# Replacing residues in a minibinder against a 4Fe-4S cluster-binding domain-containing protein

The target is a 4Fe-4S cluster-binding domain-containing protein.

Target sequence: MNIISTQYTLKYKSFEIVVSGCKGDNGKHCFGCHSPETWDFNIGENYENQIQKILRKIKEANDLIDWIWVYGGEPLDNNIEELIDMLSSLKESNKPIVLFTRYSFDSIPQDVKDLCDYIKCGAYQQELTVEDNIQYGIKLATSNQHIYKKSNNQWK

Starting binder: QSIYEIMETMSADEMEQFIADIHRRLNGDDGNYKNFTHESAYRILVREFGEDDPIVQLFLEKLSRQ

Computed backbone of the complex, before any changes:
Amino acid sequence: MNIISTQYTLKYKSFEIVVSGCKGDNGKHCFGCHSPETWDFNIGENYENQIQKILRKIKEANDLIDWIWVYGGEPLDNNIEELIDMLSSLKESNKPIVLFTRYSFDSIPQDVKDLCDYIKCGAYQQELTVEDNIQYGIKLATSNQHIYKKSNNQWK
Amino acid sequence: QSIYEIMETMSADEMEQFIADIHRRLNGDDGNYKNFTHESAYRILVREFGEDDPIVQLFLEKLSRQ
Repeated sequence: MNIISTQYTLKYKSFEIVVSGCKGDNGKHCFGCHSPETWDFNIGENYENQIQKILRKIKEANDLIDWIWVYGGEPLDNNIEELIDMLSSLKESNKPIVLFTRYSFDSIPQDVKDLCDYIKCGAYQQELTVEDNIQYGIKLATSNQHIYKKSNNQWK
Repeated sequence: QSIYEIMETMSADEMEQFIADIHRRLNGDDGNYKNFTHESAYRILVREFGEDDPIVQLFLEKLSRQ
């Protein structure tokens, strides 16, 4: 599993990890996708080579970071054991982890859910574009998208 | 503490320096401090928040007081 880049978004106070690779649905990627450059599984650098630098950046800027976002292409299209390993390492930061996926909540492996604090589900659908889908301060592009939050070891 | 709360008490110059420092440290941006201006800070705020966002309007208001 490769990391293309990391970034910080001032508006959300988010430290963001962009992984590569997206299979699409039957080879058909989302129309109007903003990140088609992330679909190639071979771009970026192996996450193992970057994770200690990432954890150090998060620690050094602790007061500026409210949560860690994991997205890119599609994180769940990568090797699941590598995704679990990366998420496990990120939990050492003591920051909430937000996984973004196009997949439905029920299709996500339990071992992945156990490592997350929020999970955004639902593919981008341009025909369902709205301006008022805001959940946990995050503006979602289409009305079919939902953020699940873990509270008291229960998802809602 | 929200970004709005952090920046509310800053001058325009302080907001500019804060934004420049964050982007240098966390985005691995060009680190181009020598060319960072009020316009640079405005462009980042518009890109992240949108032109009509209260933080962008706050920055413009603070600039007008100088």

All structures here are computer models, and every binding effect is predicted from them rather than measured.

## Trial 1: M7R/I22L/N27Q

In the starting binder, our first incumbent, Met7 rests against the target's Leu10 and Ile22 against its Tyr8 and Leu64. Binder Asn27 touches target Gln7 and Tyr8, hydrogen-bonding to the latter's backbone.

Basically, M7R/I22L/N27Q pushes predicted binding sharply downward. No reliable pose emerges. Charged arginine may suit the greasy leucine poorly, but any of the replacements could be responsible.

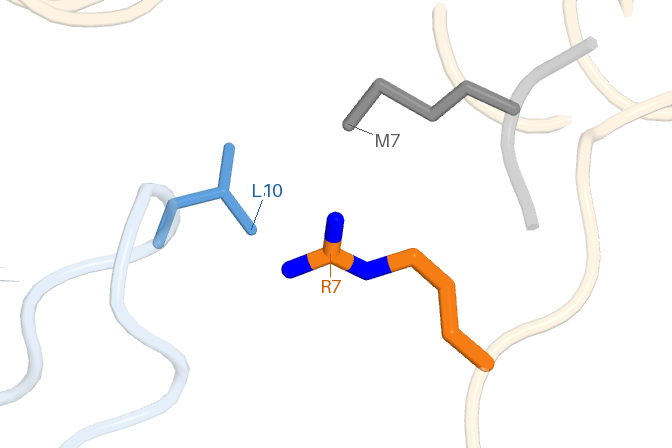
M7R beside target Leu10, with the old side chain gray, the new one orange and target residues blue. Here and below, any dashes link polar atoms that lie close in one sampled model; the text follows the consensus of the predictions, so the two can differ.

## Trial 2: N27Y/F49S

This trial changes the binder's loop residue Asn27 along with Phe49, which leans from helix 3 onto target Leu10 and Lys11.

Per the model, binding falls far below the incumbent's, and the binder's placement is uncertain. Serine gives up most of phenylalanine's nonpolar surface, while tyrosine may crowd the loop.

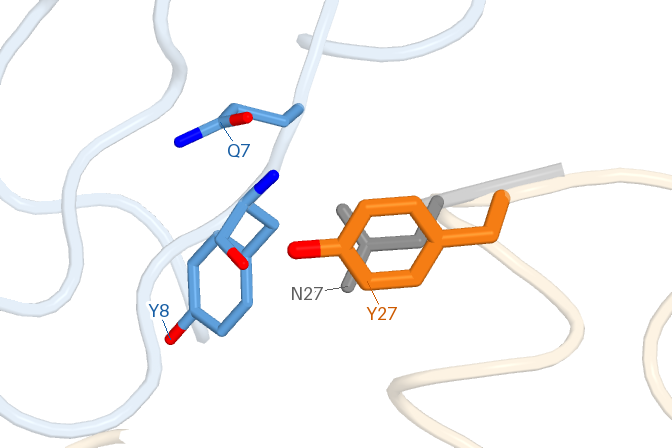
N27Y with target Gln7 and Tyr8.

## Trial 3: I3M/R25F/E48Q

Binder Ile3 touches target Leu10, and Arg25 hydrogen-bonds to the backbone of target Glu60. Binder Glu48 lies against target Thr9 and Leu10 and hydrogen-bonds to the Leu10 and Lys11 backbone.

Binding-wise, the variant is predicted to be severely impaired, with no dependable pose. Phenylalanine cannot make arginine's hydrogen bond, which is one possible cause.

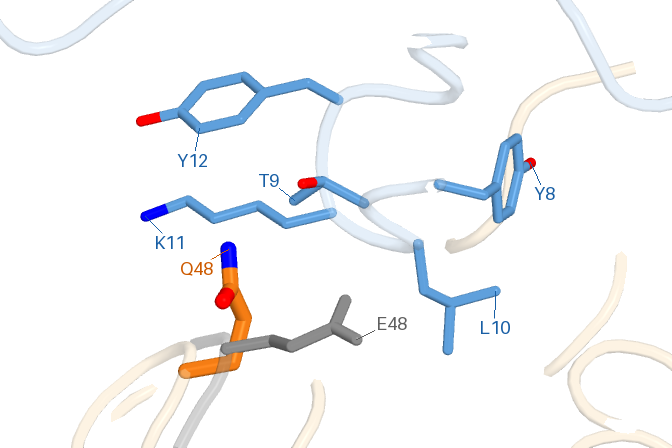
E48Q with target residues Tyr8 through Tyr12.

## Trial 4: I3L/L45P/E48H

Alongside binder Ile3 and Glu48, this trial replaces Leu45, a helix 3 residue that only grazes target Leu10.

In the model, the variant seems to bind much less strongly than the incumbent and finds no settled position. Proline lacks the backbone NH that helices rely on, so it may distort the helix carrying position 48.

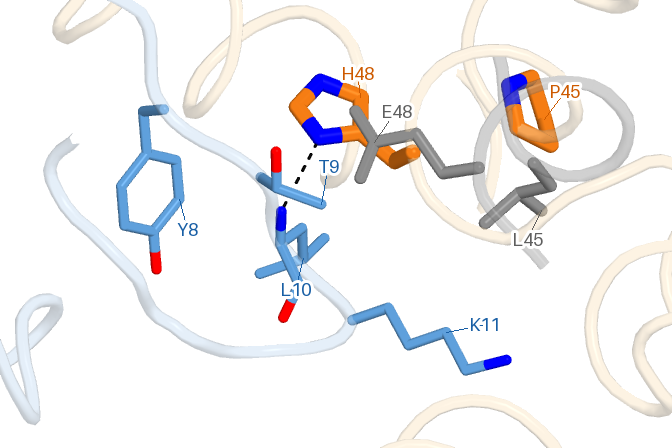
E48H and L45P with target Tyr8 through Lys11.

## Trial 5: F18W/E48R/F49E

Binder Phe18, in helix 2, contacts target Leu64. Binder Glu48 and Phe49 together engage target Leu10 and Lys11.

One would expect this variant to bind more weakly than the incumbent. Trp18 meets target Leu10 instead, Arg48 only brushes target Thr6 through Thr9, and Glu49 touches Leu10 and takes over the backbone hydrogen bonds.

The binder appears to shift. Its Arg25 gains contact with target Leu64 and a salt bridge to Asp63, and its Asp53 pairs with target Lys11. However, binder Gln1, Arg25 and Asn27 lose their hydrogen bonds to target Lys13, Glu60 and Tyr8, respectively. The new salt bridges apparently do not repay the losses.

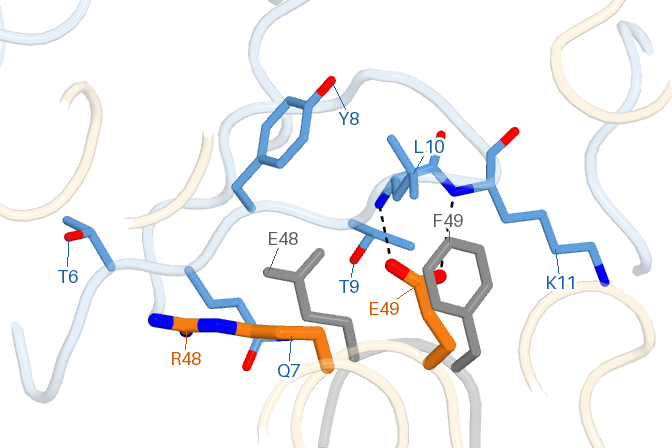
E48R and F49E with target Thr6 through Lys11.

## Trial 6: R25Q/E48D/F49V

Three binder residues shrink: Arg25, which reaches target Glu60, and Glu48 and Phe49, which adjoin target Leu10 and Lys11.

The predicted interface is likely worse than the incumbent's. Gln25 merely skims target Lys57, Glu60 and Ala61. Asp48 touches target Leu10 without the backbone hydrogen bonds, and Val49 retains only Lys11. Lost reach is a plausible explanation: aspartate keeps glutamate's charge but is one carbon shorter.

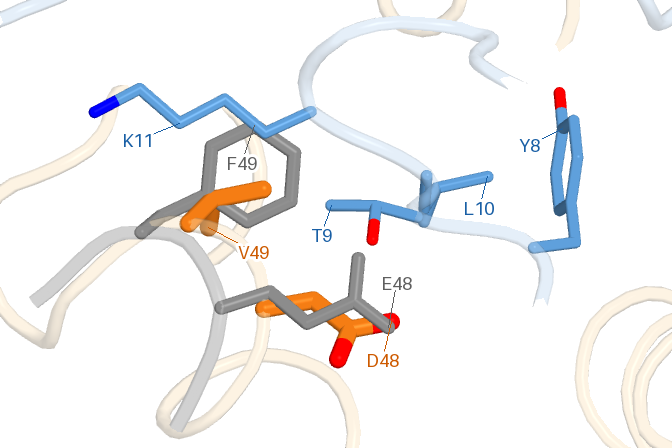
E48D and F49V with target Tyr8 through Lys11.

## Trial 7: I3L/N27Y/E48L

Binder Ile3 contacts target Leu10, while Asn27 and Glu48 both hydrogen-bond to the target's backbone between Tyr8 and Lys11.

Basically, these replacements drive computed binding steeply down, leaving no trustworthy pose. Leucine's side chain cannot hydrogen-bond, so the polar attachment at position 48 is presumably among the losses.

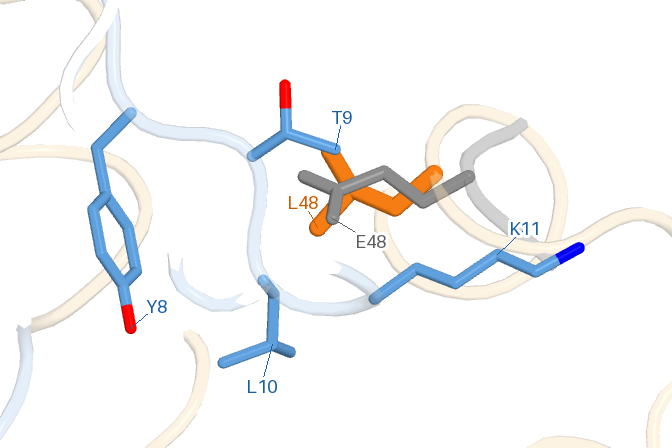
E48L with target Tyr8 through Lys11.

## Trial 8: M7L/R25F/E48Q

Binder Met7, the helix 1 contact to target Leu10, changes together with the hydrogen-bonding Arg25 and Glu48.

Per the model, binding moves far downward relative to the incumbent, and the pose is unresolved. R25F/E48Q is shared with trial 3, casting suspicion on that pair without separating its members.

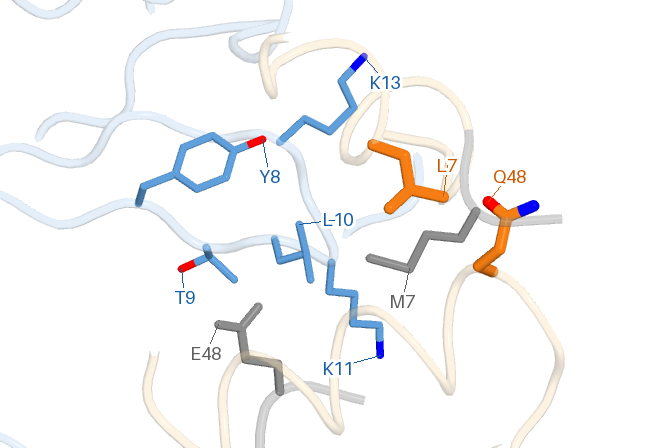
E48Q and M7L with target Tyr8 through Lys11 and Lys13.

## Trial 9: L26N/E48S

Binder Leu26 nestles from helix 2 against target Tyr8, Phe15 and Ala61. Binder Glu48 reaches the target's Leu10 and Lys11 backbone.

Predicted binding is badly impaired, with no convincing placement. Polar asparagine probably fits the hydrophobic patch poorly, and serine may be too short to reach the backbone.

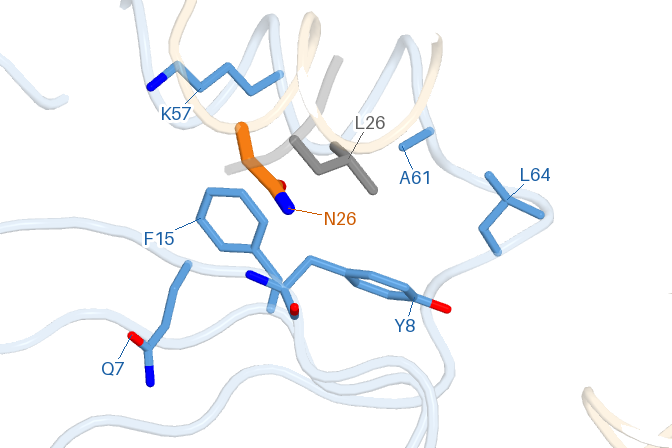
L26N with target residues including Tyr8, Phe15 and Ala61.

## Trial 10: D29E/E48Q

Binder Asp29 sits in a loop without any lasting target contact, whereas Glu48 has its backbone hydrogen bonds.

The modelled variant seems to bind about as strongly as the incumbent, which is retained. Glu29 also makes no lasting contact. Gln48 preserves the packing against target Thr9 and Leu10 and the bonds to Leu10 and Lys11.

Length and a hydrogen-bond acceptor therefore appear to matter more here than charge. This also makes R25F the likelier problem in trials 3 and 8.

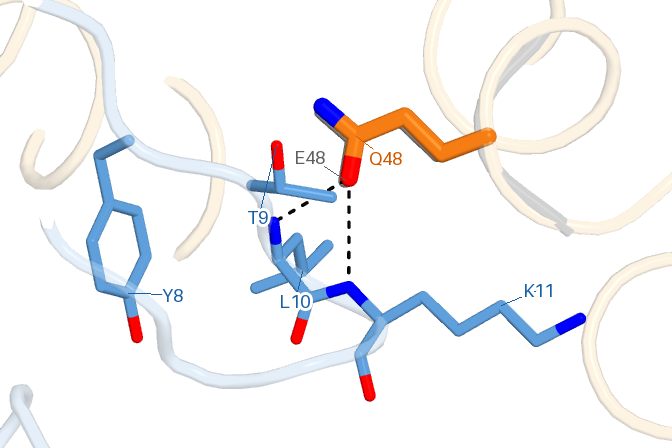
E48Q with target Tyr8 through Lys11.

## Trial 11: R25A/L26K/E48I

Binder Arg25 and Glu48 bond to the target's backbone, and Leu26 covers target Tyr8, Phe15 and Ala61.

One would expect far weaker binding than the incumbent's, and no firm pose is found. Both side chains' hydrogen bonding is removed and a charge faces a nonpolar patch, any of which could contribute.

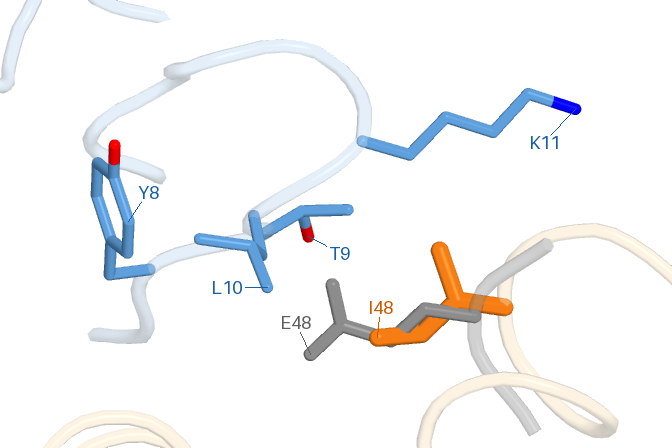
E48I with target Tyr8 through Lys11.

## Trial 12: M7P/E48N

Binder Met7 and Glu48 approach target Leu10 from helices 1 and 3.

The computed interface is likely much worse than the incumbent's, and its geometry is uncertain. Proline may disrupt helix 1, and asparagine, like aspartate, may lack the necessary reach.

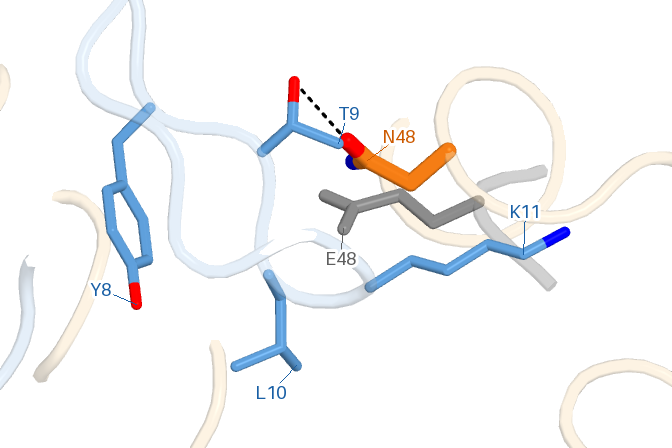
E48N with target Tyr8 through Lys11.

## Trial 13: I19L/E48I

Binder Ile19 touches target Leu10 from helix 2, while Glu48 bonds to that residue's backbone.

Basically, I19L/E48I sends predicted binding far downward, without a credible pose. Losing the polar tip at position 48 is the more obvious explanation, though the subtler shape change at 19 could also matter.

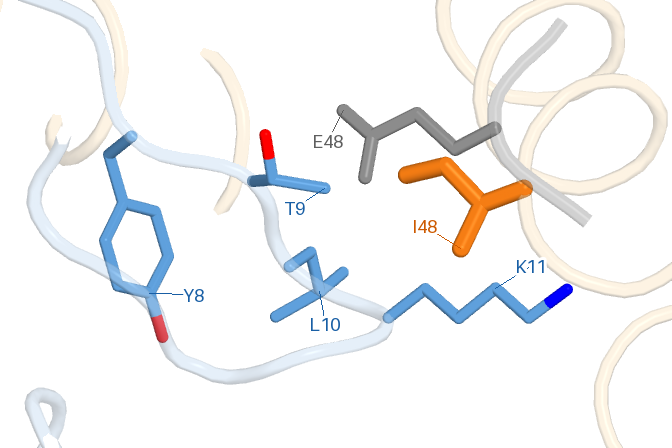
E48I with target Tyr8 through Lys11.

## Trial 14: I3M/R25F/N27S

Binder Ile3 rests on target Leu10, and Arg25 and Asn27 bond to the backbone of target Glu60 and Tyr8, respectively.

Per the model, binding drops far below the incumbent's, with no well-defined pose. R25F again accompanies a large loss, this time with Glu48 intact, although it is never tested alone.

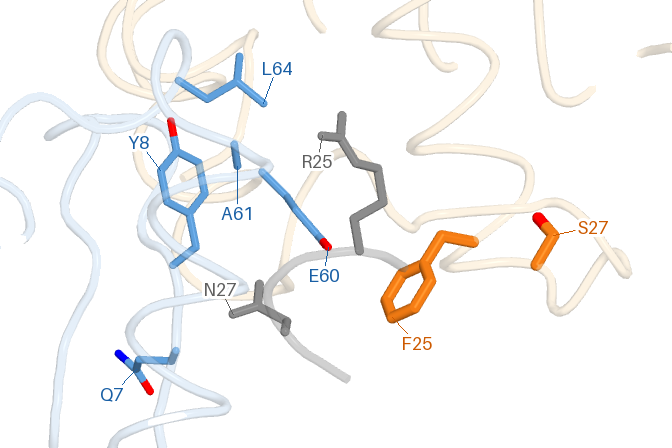
N27S and R25F with target Gln7, Tyr8, Glu60, Ala61 and Leu64.

## Trial 15: I3M/G28D/E51K

Binder Ile3 touches only target Leu10. The binder's loop residues Gly28 and Glu51 make no persistent target contacts.

Binding-wise, the variant is predicted to be greatly improved, and it becomes the incumbent. Met3 spans target Tyr8, Leu10 and Lys13. Asp28 lies against target Ser5 and Thr6 and forms a salt bridge with Lys57. It also hydrogen-bonds to Thr6's side chain and backbone, including a backbone-to-backbone bond. Lys51 makes no steady contact, and binder Asn27 stops packing against target Tyr8.

Asp28 plausibly anchors the loop to the target's strand while flexible methionine broadens the packing, but their contributions cannot be separated.

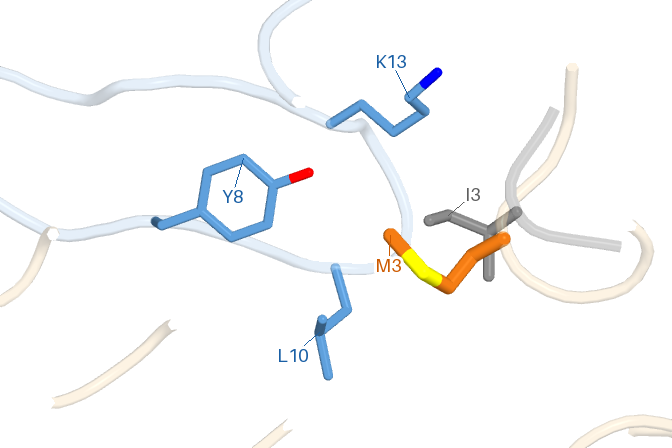
I3M with target Tyr8, Leu10 and Lys13.

## Trial 16: H23M/N27S

In the new incumbent, helix 2 residue His23 has no steady target contact. Binder Asn27 touches target Gln7 and bonds to the Tyr8 backbone.

The modelled variant seems to bind more strongly than the incumbent and replaces it. Met23 joins the packing around target Leu10. Ser27 only brushes target Thr6 through Tyr8, while binder Leu26 gains a backbone hydrogen bond to Thr6. Added nonpolar contact and a resettled loop may together outweigh the lost asparagine bond.

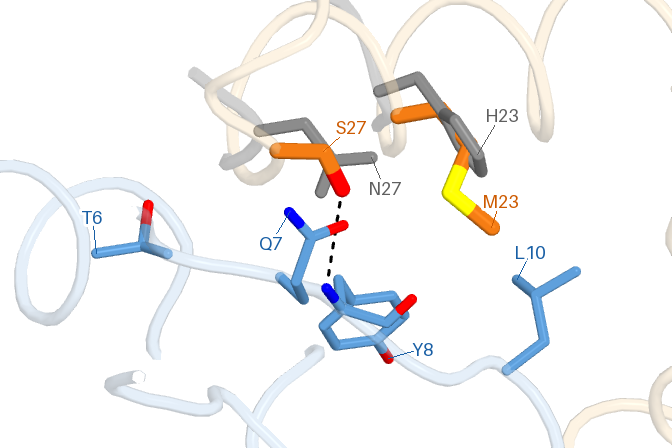
N27S and H23M with target Thr6, Gln7, Tyr8 and Leu10.

## What the target wants from a binder

The best design carries I3M/H23M/N27S/G28D/E51K. It has a confidently modelled interface and is predicted to bind far better than the start.

Final binder: QSMYEIMETMSADEMEQFIADIMRRLSDDDGNYKNFTHESAYRILVREFGKDDPIVQLFLEKLSRQ

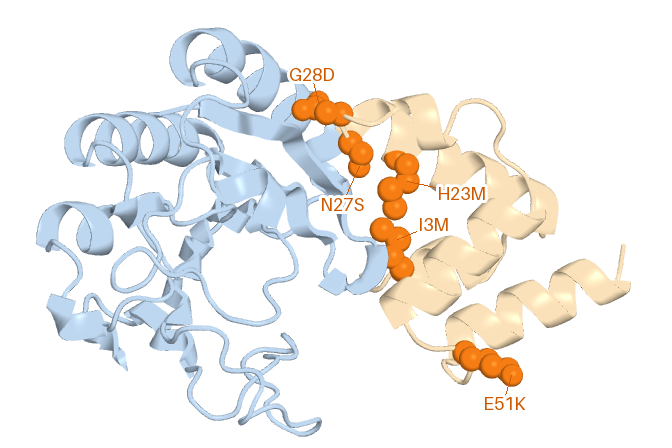
The final complex, with the target pale blue, the binder pale orange and the replaced side chains as orange spheres.

The predictions favor hydrophobic coverage of two adjoining target surfaces. Binder Met3, Ile19, Ile22, Met23 and Phe49 surround target Leu10. Binder Phe18 and Ile22 cover target Leu64, while Leu26 contacts target Tyr8, Phe15, Lys57, Ala61 and Ile65.

They also favor polar groups that reach the target's backbone. On the binder, that means glutamate or glutamine at 48 for target Leu10 and Lys11, arginine at 25 for target Glu60, and aspartate at 28 for target Thr6, with a salt bridge to Lys57 as well. A small serine is accommodated at binder position 27.

The predictions argue against helical prolines, phenylalanine at 25, polar residues at 26, small or charged residues at 49, and shorter, nonpolar or basic residues at 48. Because every trial combines replacements, these preferences remain inferences about individual positions.